# Antibody Fv variants against an Acinetobacter TusA family protein

The target is a sulfurtransferase TusA family protein from Acinetobacter.

Target sequence: MENMDLGRINLQGLRCPIPILRIKRMLKNNSDLKNLEVITDHLDVVKDIYLFCQKNEYGCVDQRINDTEFLIVIKI

Starting Fv, each chain numbered sequentially: VH: QVQLVQSGAEVKKPGASVKVSCKASGYTIADYEMHWVRQAPGQGLEWMGYIHAEIDLTKYNEKFKGKATMTSDTSASTAYMELSSLRSDDTAVYYCARTAFPVFGLAYWGQGTTVTVSS VL: DIVMTQSPSTLSASVGDRVTITCKASQSVREFLAWYQQKPGKAPKLLISDASKLQSGVPSRFSGSGSGTEFTLTISSLQPDDFATYFCQQSRGGIYTFGQGTKLEIK

A model of the two together, with the target as the first chain:
């Protein structure tokens, strides 16, 4: 994974619709990104990111990192 | 170490159903997508869909909607794929497979389950 | 739906040869492209993801290139263990599609 093409965004504590709006803004402001790492602590946000990626034809995989936190990689 | 061990071969008649199991070890099955892929004899690979149990998300290849049903039993660490109304052209090897985060490819595979449908 | 077409369908080659297998997509799949090796009676083995990212434990003689609609898998110096069937696979939009396969045979 090329670090120069990687963005990171922390969405912990945020609930829908804010996380998706933040992701959309990040992608709009950084049109050269190939990958975006997302951290969230809500399963409903993980599902919303999956659905957002399916709609936009982005890649999406996630990993639980502990009892409350999830890391998602979005491939643009 | 991630391992996927599938149930044994099945021989079925047309019109029957079959349920293939995939037992996962080395990780919590609900935390990742579990994919199903089939391969008819002498043919290529065909993606059937995936289930992500923890977020209650199932994605089917449109070809298999109404034909395949994917489920997961977290307490048994086992995923299932059920085929209904079997036809002879459902004869194939059926694989379960998982991605290796953060890779967007199927890195872990079960050994395959042969399902034979014959009159 | 995105269709993945591999060429050639069958390739005969000798140990030591450089071989190239091509995969074409009916529409752009960006870099969402993986390559697999499959031997008879075995599950596929992932070789390359993201068009060119070599997987851990895969020999460096394997390489992938391309983006958009045309992709190649190259084996720089063919070894006896490399005779197998190779598949490409796109994953754009979370929908997975495999090419029909390329059988690599000993000449």
């Amino acid at each position: 994974m090329e670090n120069m093409d990687l963005g990171r965004i922390n969405l912990q504590g945020l609930r829908c619709p804010i996380p998706i709006l933040r992701i959309k803004r990040m992608l709009k402001n950084n049109s050269d990104l190939k990958n975006l790492e997302v951290i969230t602590d809500h399963l409903d946000v993980v599902k919303d990111i999956y659905l957002f990626c399916q709609k936009n034809e982005y890649g999406c995989v996630d990993q639980r990192i502990n009892d409350t936190e999830f890391l998602i990689v979005i491939k643009i | 170490q991630v391992q996927l061990v599938q149930s044994g071969a099945e021989v079925k008649k047309p019109g029957a159903s079959v349920k293939v199991s995939c037992k996962a070890s080395g990780y919590t099955i609900a935390d990742y997508e579990m994919h199903w892929v089939r391969q008819a004899p002498g043919q290529g690979l065909e993606w059937m869909g995936y289930i992500h149990a923890e977020i209650d998300l199932t994605k089917y290849n449109e070809k298999f909607k109404g034909k395949a049903t994917m489920t997961s039993d977290t307490s048994a660490s086992t995923a299932y794929m059920e085929l209904s109304s079997l036809r002879s052209d459902d004869t194939a090897v059926y694989y379960c497979a998982r991605t290796a985060f953060p890779v967007f490819g199927l890195a872990y595979w079960g050994q395959g389950t042969t399902v034979t449908v014959s009159s | 739906d995105i269709v993945m077409t591999q060429s050639p369908s069958t390739l005969s080659a000798s140990v030591g040869d450089r071989v190239t297998i091509t995969c074409k997509a009916s529409q752009s799949v960006r870099e969402f492209l993986a390559w697999y090796q499959q031997k008879p009676g075995k599950a596929p083995k992932l070789l390359i993801s993201d068009a060119s990212k070599l997987q851990s434990g895969v020999p460096s003689r394997f390489s992938g290139s391309g983006s958009g609609t045309e992709f190649t898998l190259t084996i720089s110096s063919l070894q006896p263990d490399d005779f197998a069937t190779y598949f490409c696979q796109q994953s754009r939009g979370g929908i997975y599609t495999f090419g029909q396969g390329t059988k690599l045979e000993i000449k």

Every structure and outcome here reflects how a predictive model sees the interface, not a laboratory measurement.

## VH against the target's helix and strands

The first variant is VH E33→P + K59→L. E33 lies against target Y50 and hydrogen-bonds to it, while K59 only grazes target Q54. Predicted binding is greatly improved, and this becomes the template, the design on which further edits are made. P33 has little contact with the target, but L59 rests against Q54. Better packing or the removal of charges from the interface may help, though neither edit can be credited alone.

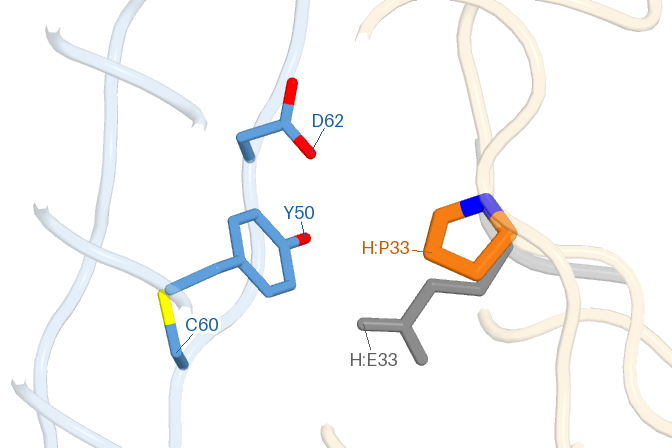
VH E33→P, with the old side chain in gray, the new one in orange, and target Y50, C60 and D62 in blue. These views use one predicted model apiece and draw its polar contacts as dashes; some don't hold up in repeat predictions, and the text doesn't count them.

VH F101→N replaces a CDR-H3 ring that covers target V61, D62, Q63, L71 and V73. Predicted affinity falls sharply, so the template keeps F101. Asparagine retains packing only on V61 and hydrogen-bonds to the D62 backbone, while VH Y32 loses its bond to target Q63. A small polar side chain probably leaves too much of this largely hydrophobic strand surface uncovered.

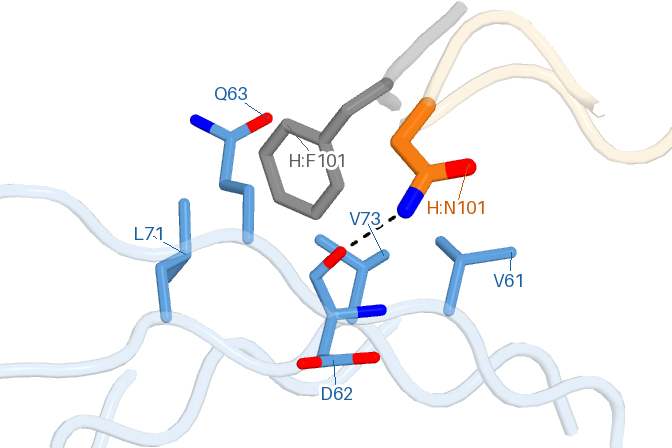
VH F101→N beside target V61, D62, Q63, L71 and V73.

VH D31→S removes a CDR-H1 carboxylate that leans on target R64 and forms a salt bridge with it. The edit is predicted to be neutral and is not kept. Serine just brushes target D62 and R64, and VH L59 loses its packing on target Q54. The bridge may be dispensable because VH E54 also pairs with R64.

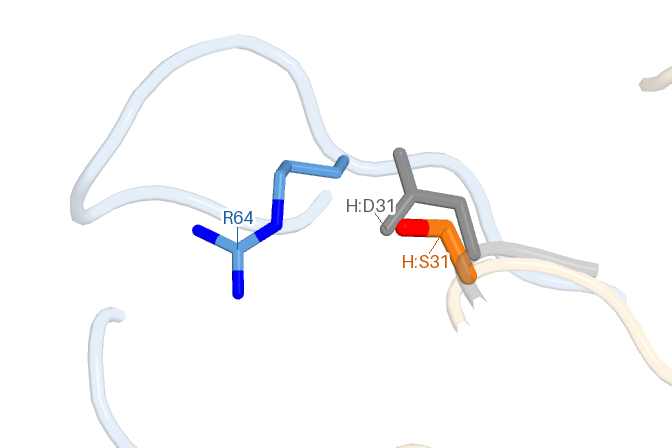
VH D31→S beside target R64.

## CDR-L1 and CDR-H3 around target K75

VL F32→L changes a ring that sits against target K75. Predicted binding is improved, and L32 joins the template. Leucine still contacts K75, and VL G93 gains a backbone-to-backbone hydrogen bond with target Y58. The smaller side chain may let CDR-L3 settle closer to that target loop.

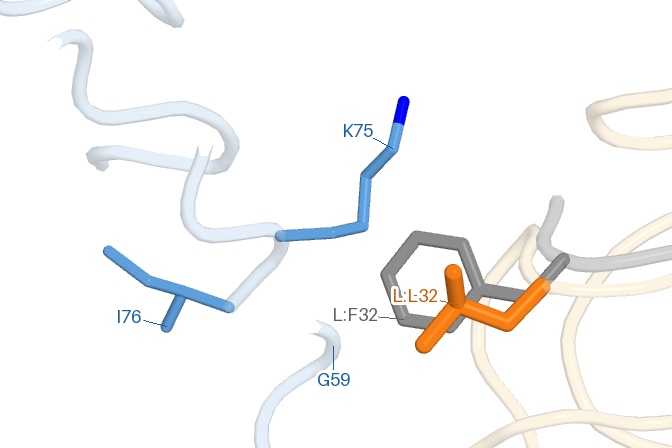
VL F32→L with target G59, K75 and I76.

In the template, VL R30 lies along target I76 and hydrogen-bonds to its backbone. VL R30→W is predicted to be deleterious, so arginine stays. Tryptophan spreads over target E57, Y58 and I76 but loses the hydrogen bond. This suggests that a flexible, positively charged donor suits the site better than extra aromatic surface.

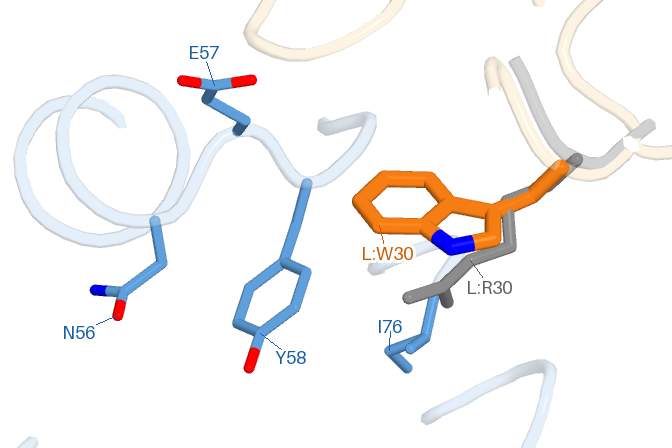
VL R30→W with target N56, E57, Y58 and I76.

VH F104→L edits a CDR-H3 residue touching target G59, C60, V61, V73 and K75. Predicted affinity rises, and L104 is carried forward. Leucine covers only G59, V61 and K75, but contacts appear elsewhere: VH Y50 hydrogen-bonds to target Q54, the VH P102 backbone bonds to target K75, and VL E31 meets target K34. Less bulk here plausibly lets the surrounding loops seat better.

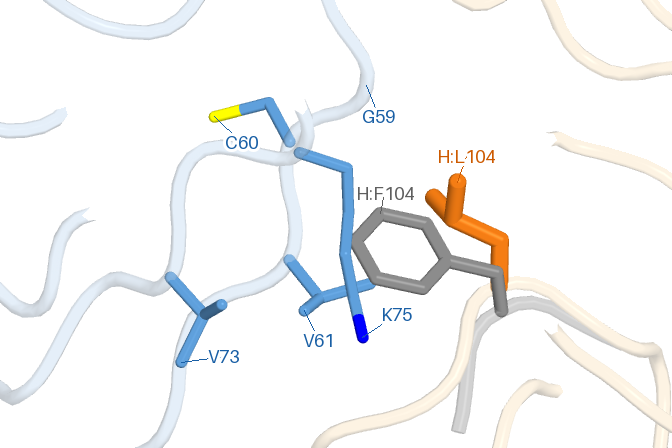
VH F104→L against target G59, C60, V61, V73 and K75.

VH L104→I then shifts the branch point of the side chain contacting target G59, V61 and K75. Predicted binding is essentially unchanged, and leucine remains. Isoleucine holds G59 and V61 but not K75, and the hydrogen bonds from VH Y50 to target Q54 and from VL R30 to target I76 disappear. Those bonds therefore seem less important than having a medium-sized aliphatic residue here.

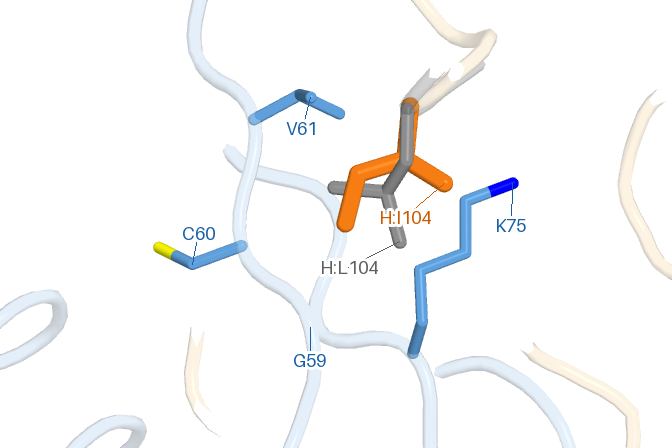
VH L104→I against target G59, C60, V61 and K75.

## The VH loops around target Y50 and D62

VH D31→S + Y32→H alters both the salt bridge to target R64 and the tyrosine that hydrogen-bonds to target Q63. The pair is predicted to be neutral, leaving the template as it is. Both new residues merely skim target D62. VH L104 shifts from target V61 to C60, and VH I55 loses its backbone bond to target K47. These polar CDR-H1 contacts appear to contribute little.

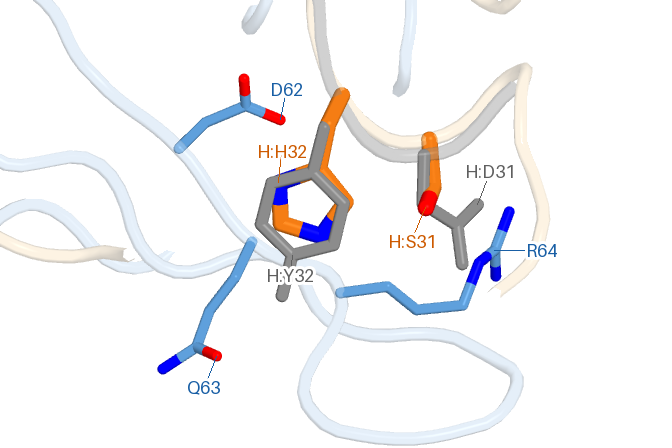
VH D31→S + Y32→H near target D62, Q63 and R64.

VH I55→L concerns a CDR-H2 residue nestled against V46, K47 and Y50 on the target's helix. Predicted affinity holds steady, and I55 is retained. Leucine reproduces that packing and the backbone hydrogen bond to K47, so the surface seems to accept either aliphatic shape.

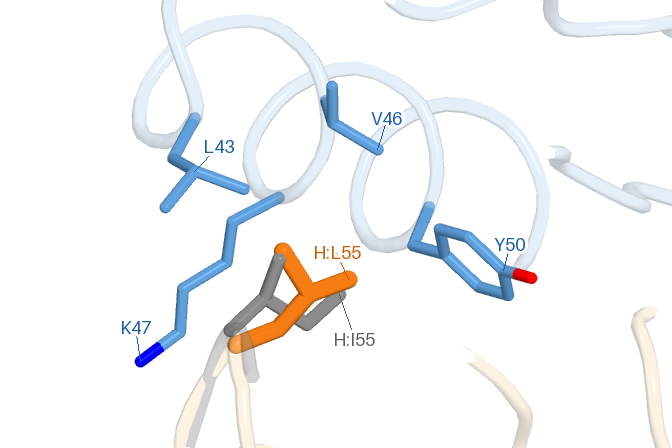
VH I55→L with target L43, V46, K47 and Y50.

VH E54→D shortens an acid that touches target L43 and pairs with target R64. Predicted binding is about the same, and the edit is not adopted. Aspartate keeps both interactions, while VH I55 also reaches L43. The long arginine side chain can probably adapt to either acid.

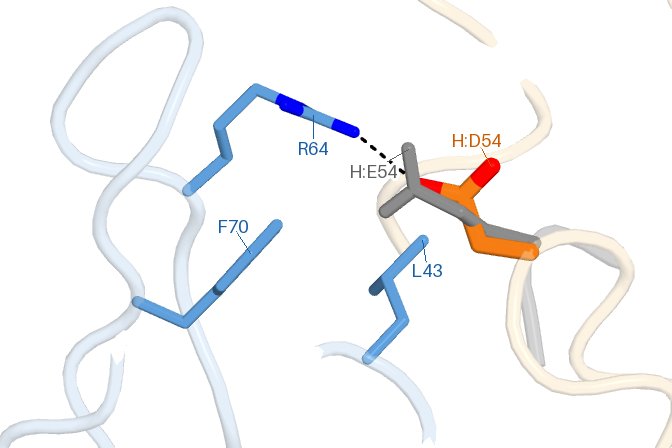
VH E54→D with target L43, R64 and F70.

Next comes VH Y50→Q + H52→R. VH Y50 hydrogen-bonds to target Q54, while H52 rests on target Y50 and hydrogen-bonds to target D62. Predicted binding is strongly reduced, and both edits are dropped. Q50 makes no lasting contact, and R52 forms a salt bridge with D62 but gives up the packing on target Y50. Neighbouring VH residues gain some packing, while VH I55 loses its bond to target K47. Since the Q54 bond also vanishes in neutral variants, replacing histidine is the likelier cause, but the edits are not tested separately.

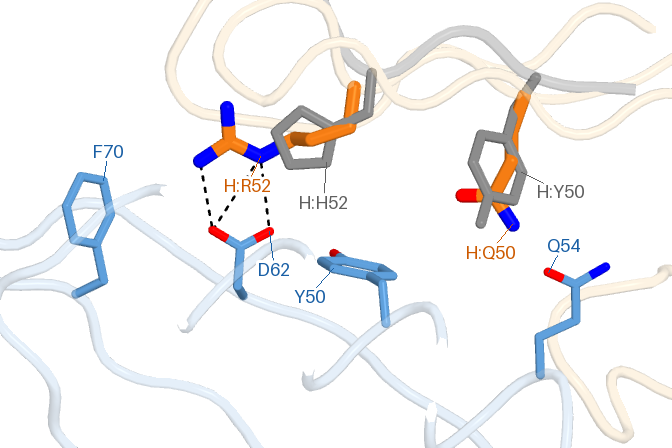
VH Y50→Q + H52→R facing target Y50, Q54, D62 and F70.

VH F101→Y adds a hydroxyl to the ring spanning target V61, D62, Q63, L71 and V73. It is predicted to be neutral, so phenylalanine stays. Tyrosine preserves the footprint, extends it to target I72 and hydrogen-bonds to target E37, while VH Y32 loses its bond to Q63. Taken with the asparagine variant, this points to coverage by the ring as the important feature.

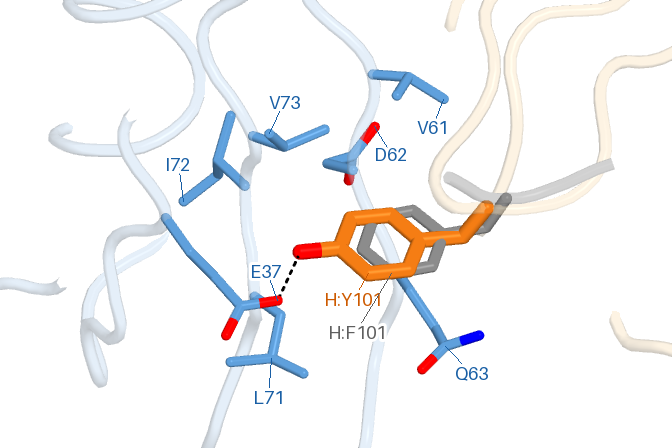
VH F101→Y with target E37, V61, Q63, L71, I72 and V73.

## Charged contacts at target K75, R64 and E57

In VL D50→W + G93→M, the original aspartate forms a salt bridge with target K75, and the glycine backbone bonds to the backbone of target E57 and Y58. Predicted affinity falls, and the template is kept. W50 makes only glancing contact with target K34, N35 and K75, while M93 lies against E57 without the backbone bonds. Either the lost charge pair or the lost backbone pairing could be responsible.

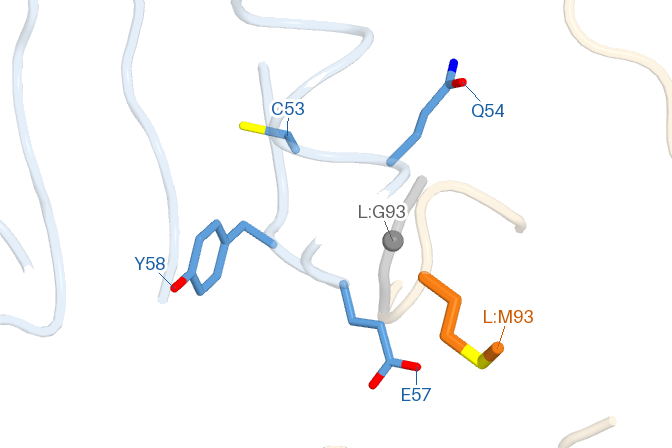
VL G93→M near target C53, Q54, E57 and Y58.

VH D31→W + E54→M replaces both acids that pair with target R64, of which E54 also touches target L43. Predicted binding is effectively unchanged, and neither edit is kept. W31 lies against R64, and M54 against target L43 and F70. The salt bridges are gone, as are hydrogen bonds from VH Y32, Y50 and I55. New nonpolar contact may offset these losses, or the bridges may be worth little to begin with.

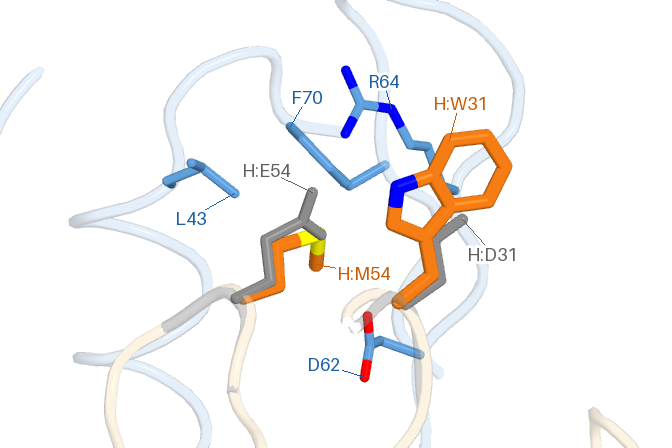
VH D31→W + E54→M around target L43, D62, R64 and F70.

VL R92→H + G93→Q changes the CDR-L3 arginine that contacts target E57 through packing and a salt bridge, along with the glycine paired to the target E57 and Y58 backbone. The variant is predicted to be deleterious and is set aside. H92 scarcely reaches the target, and Q93 touches E57 without the backbone bonds. VL R30 also loses its bond to the E57 backbone. Both variants that replace G93 reduce predicted binding, which suggests that glycine permits a close approach, although each includes another edit.

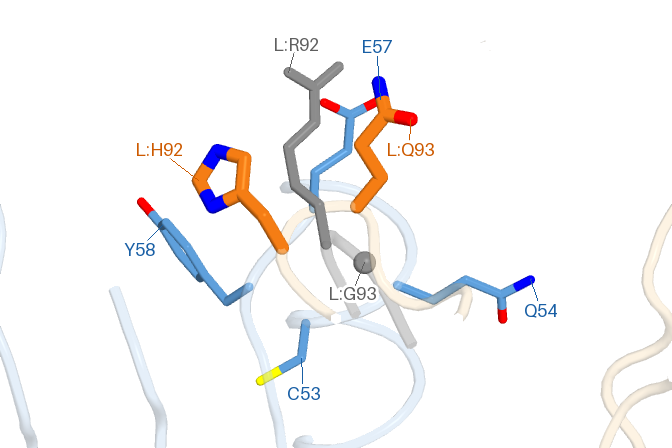
VL R92→H + G93→Q near target C53, Q54, E57 and Y58.

## The interface as a whole

The best design combines VH E33→P + K59→L + F104→L with VL F32→L. Its predicted binding is greatly improved over the start, and its interface is modelled with confidence.

Final sequence: VH: QVQLVQSGAEVKKPGASVKVSCKASGYTIADYPMHWVRQAPGQGLEWMGYIHAEIDLTLYNEKFKGKATMTSDTSASTAYMELSSLRSDDTAVYYCARTAFPVLGLAYWGQGTTVTVSS VL: DIVMTQSPSTLSASVGDRVTITCKASQSVRELLAWYQQKPGKAPKLLISDASKLQSGVPSRFSGSGSGTEFTLTISSLQPDDFATYFCQQSRGGIYTFGQGTKLEIK

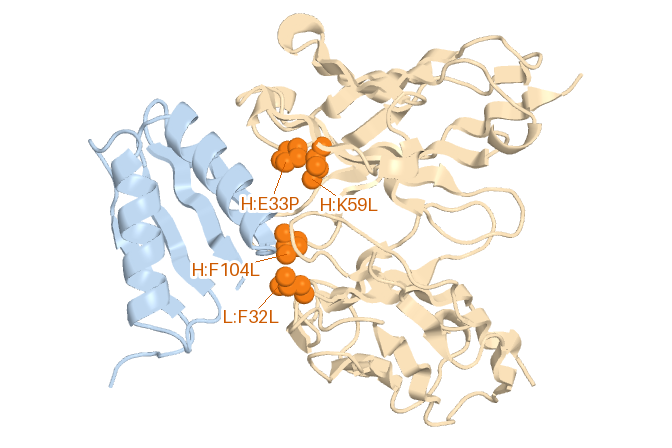
The final complex, with the target in pale blue, the Fv in pale orange, and side chains that differ from the start as orange spheres.

The predictions favor an aromatic ring at VH 101 over target V61, L71 and V73. Near target K75, they prefer medium-sized aliphatic residues to phenylalanine: leucine or isoleucine at VH 104, and leucine at VL 32. Around target Y50 and Q54, they favor VH P33 with L59, and VH Y50 with H52, each supported only as a pair. Toward target E57, Y58, K75 and I76, they favor keeping the charged VL R30, D50 and R92 together with the backbone pairing of G93, though only R30 is tested alone.

VH 31, 32, 54 and 55 tolerate the substitutions tried, and target R64 does not appear to need an acidic partner. The changes to avoid, by these predictions, are a small polar residue at VH 101, joint replacement of the VH Y50 and H52 rings, and trading VL's salt bridges and backbone hydrogen bonds for side-chain bulk.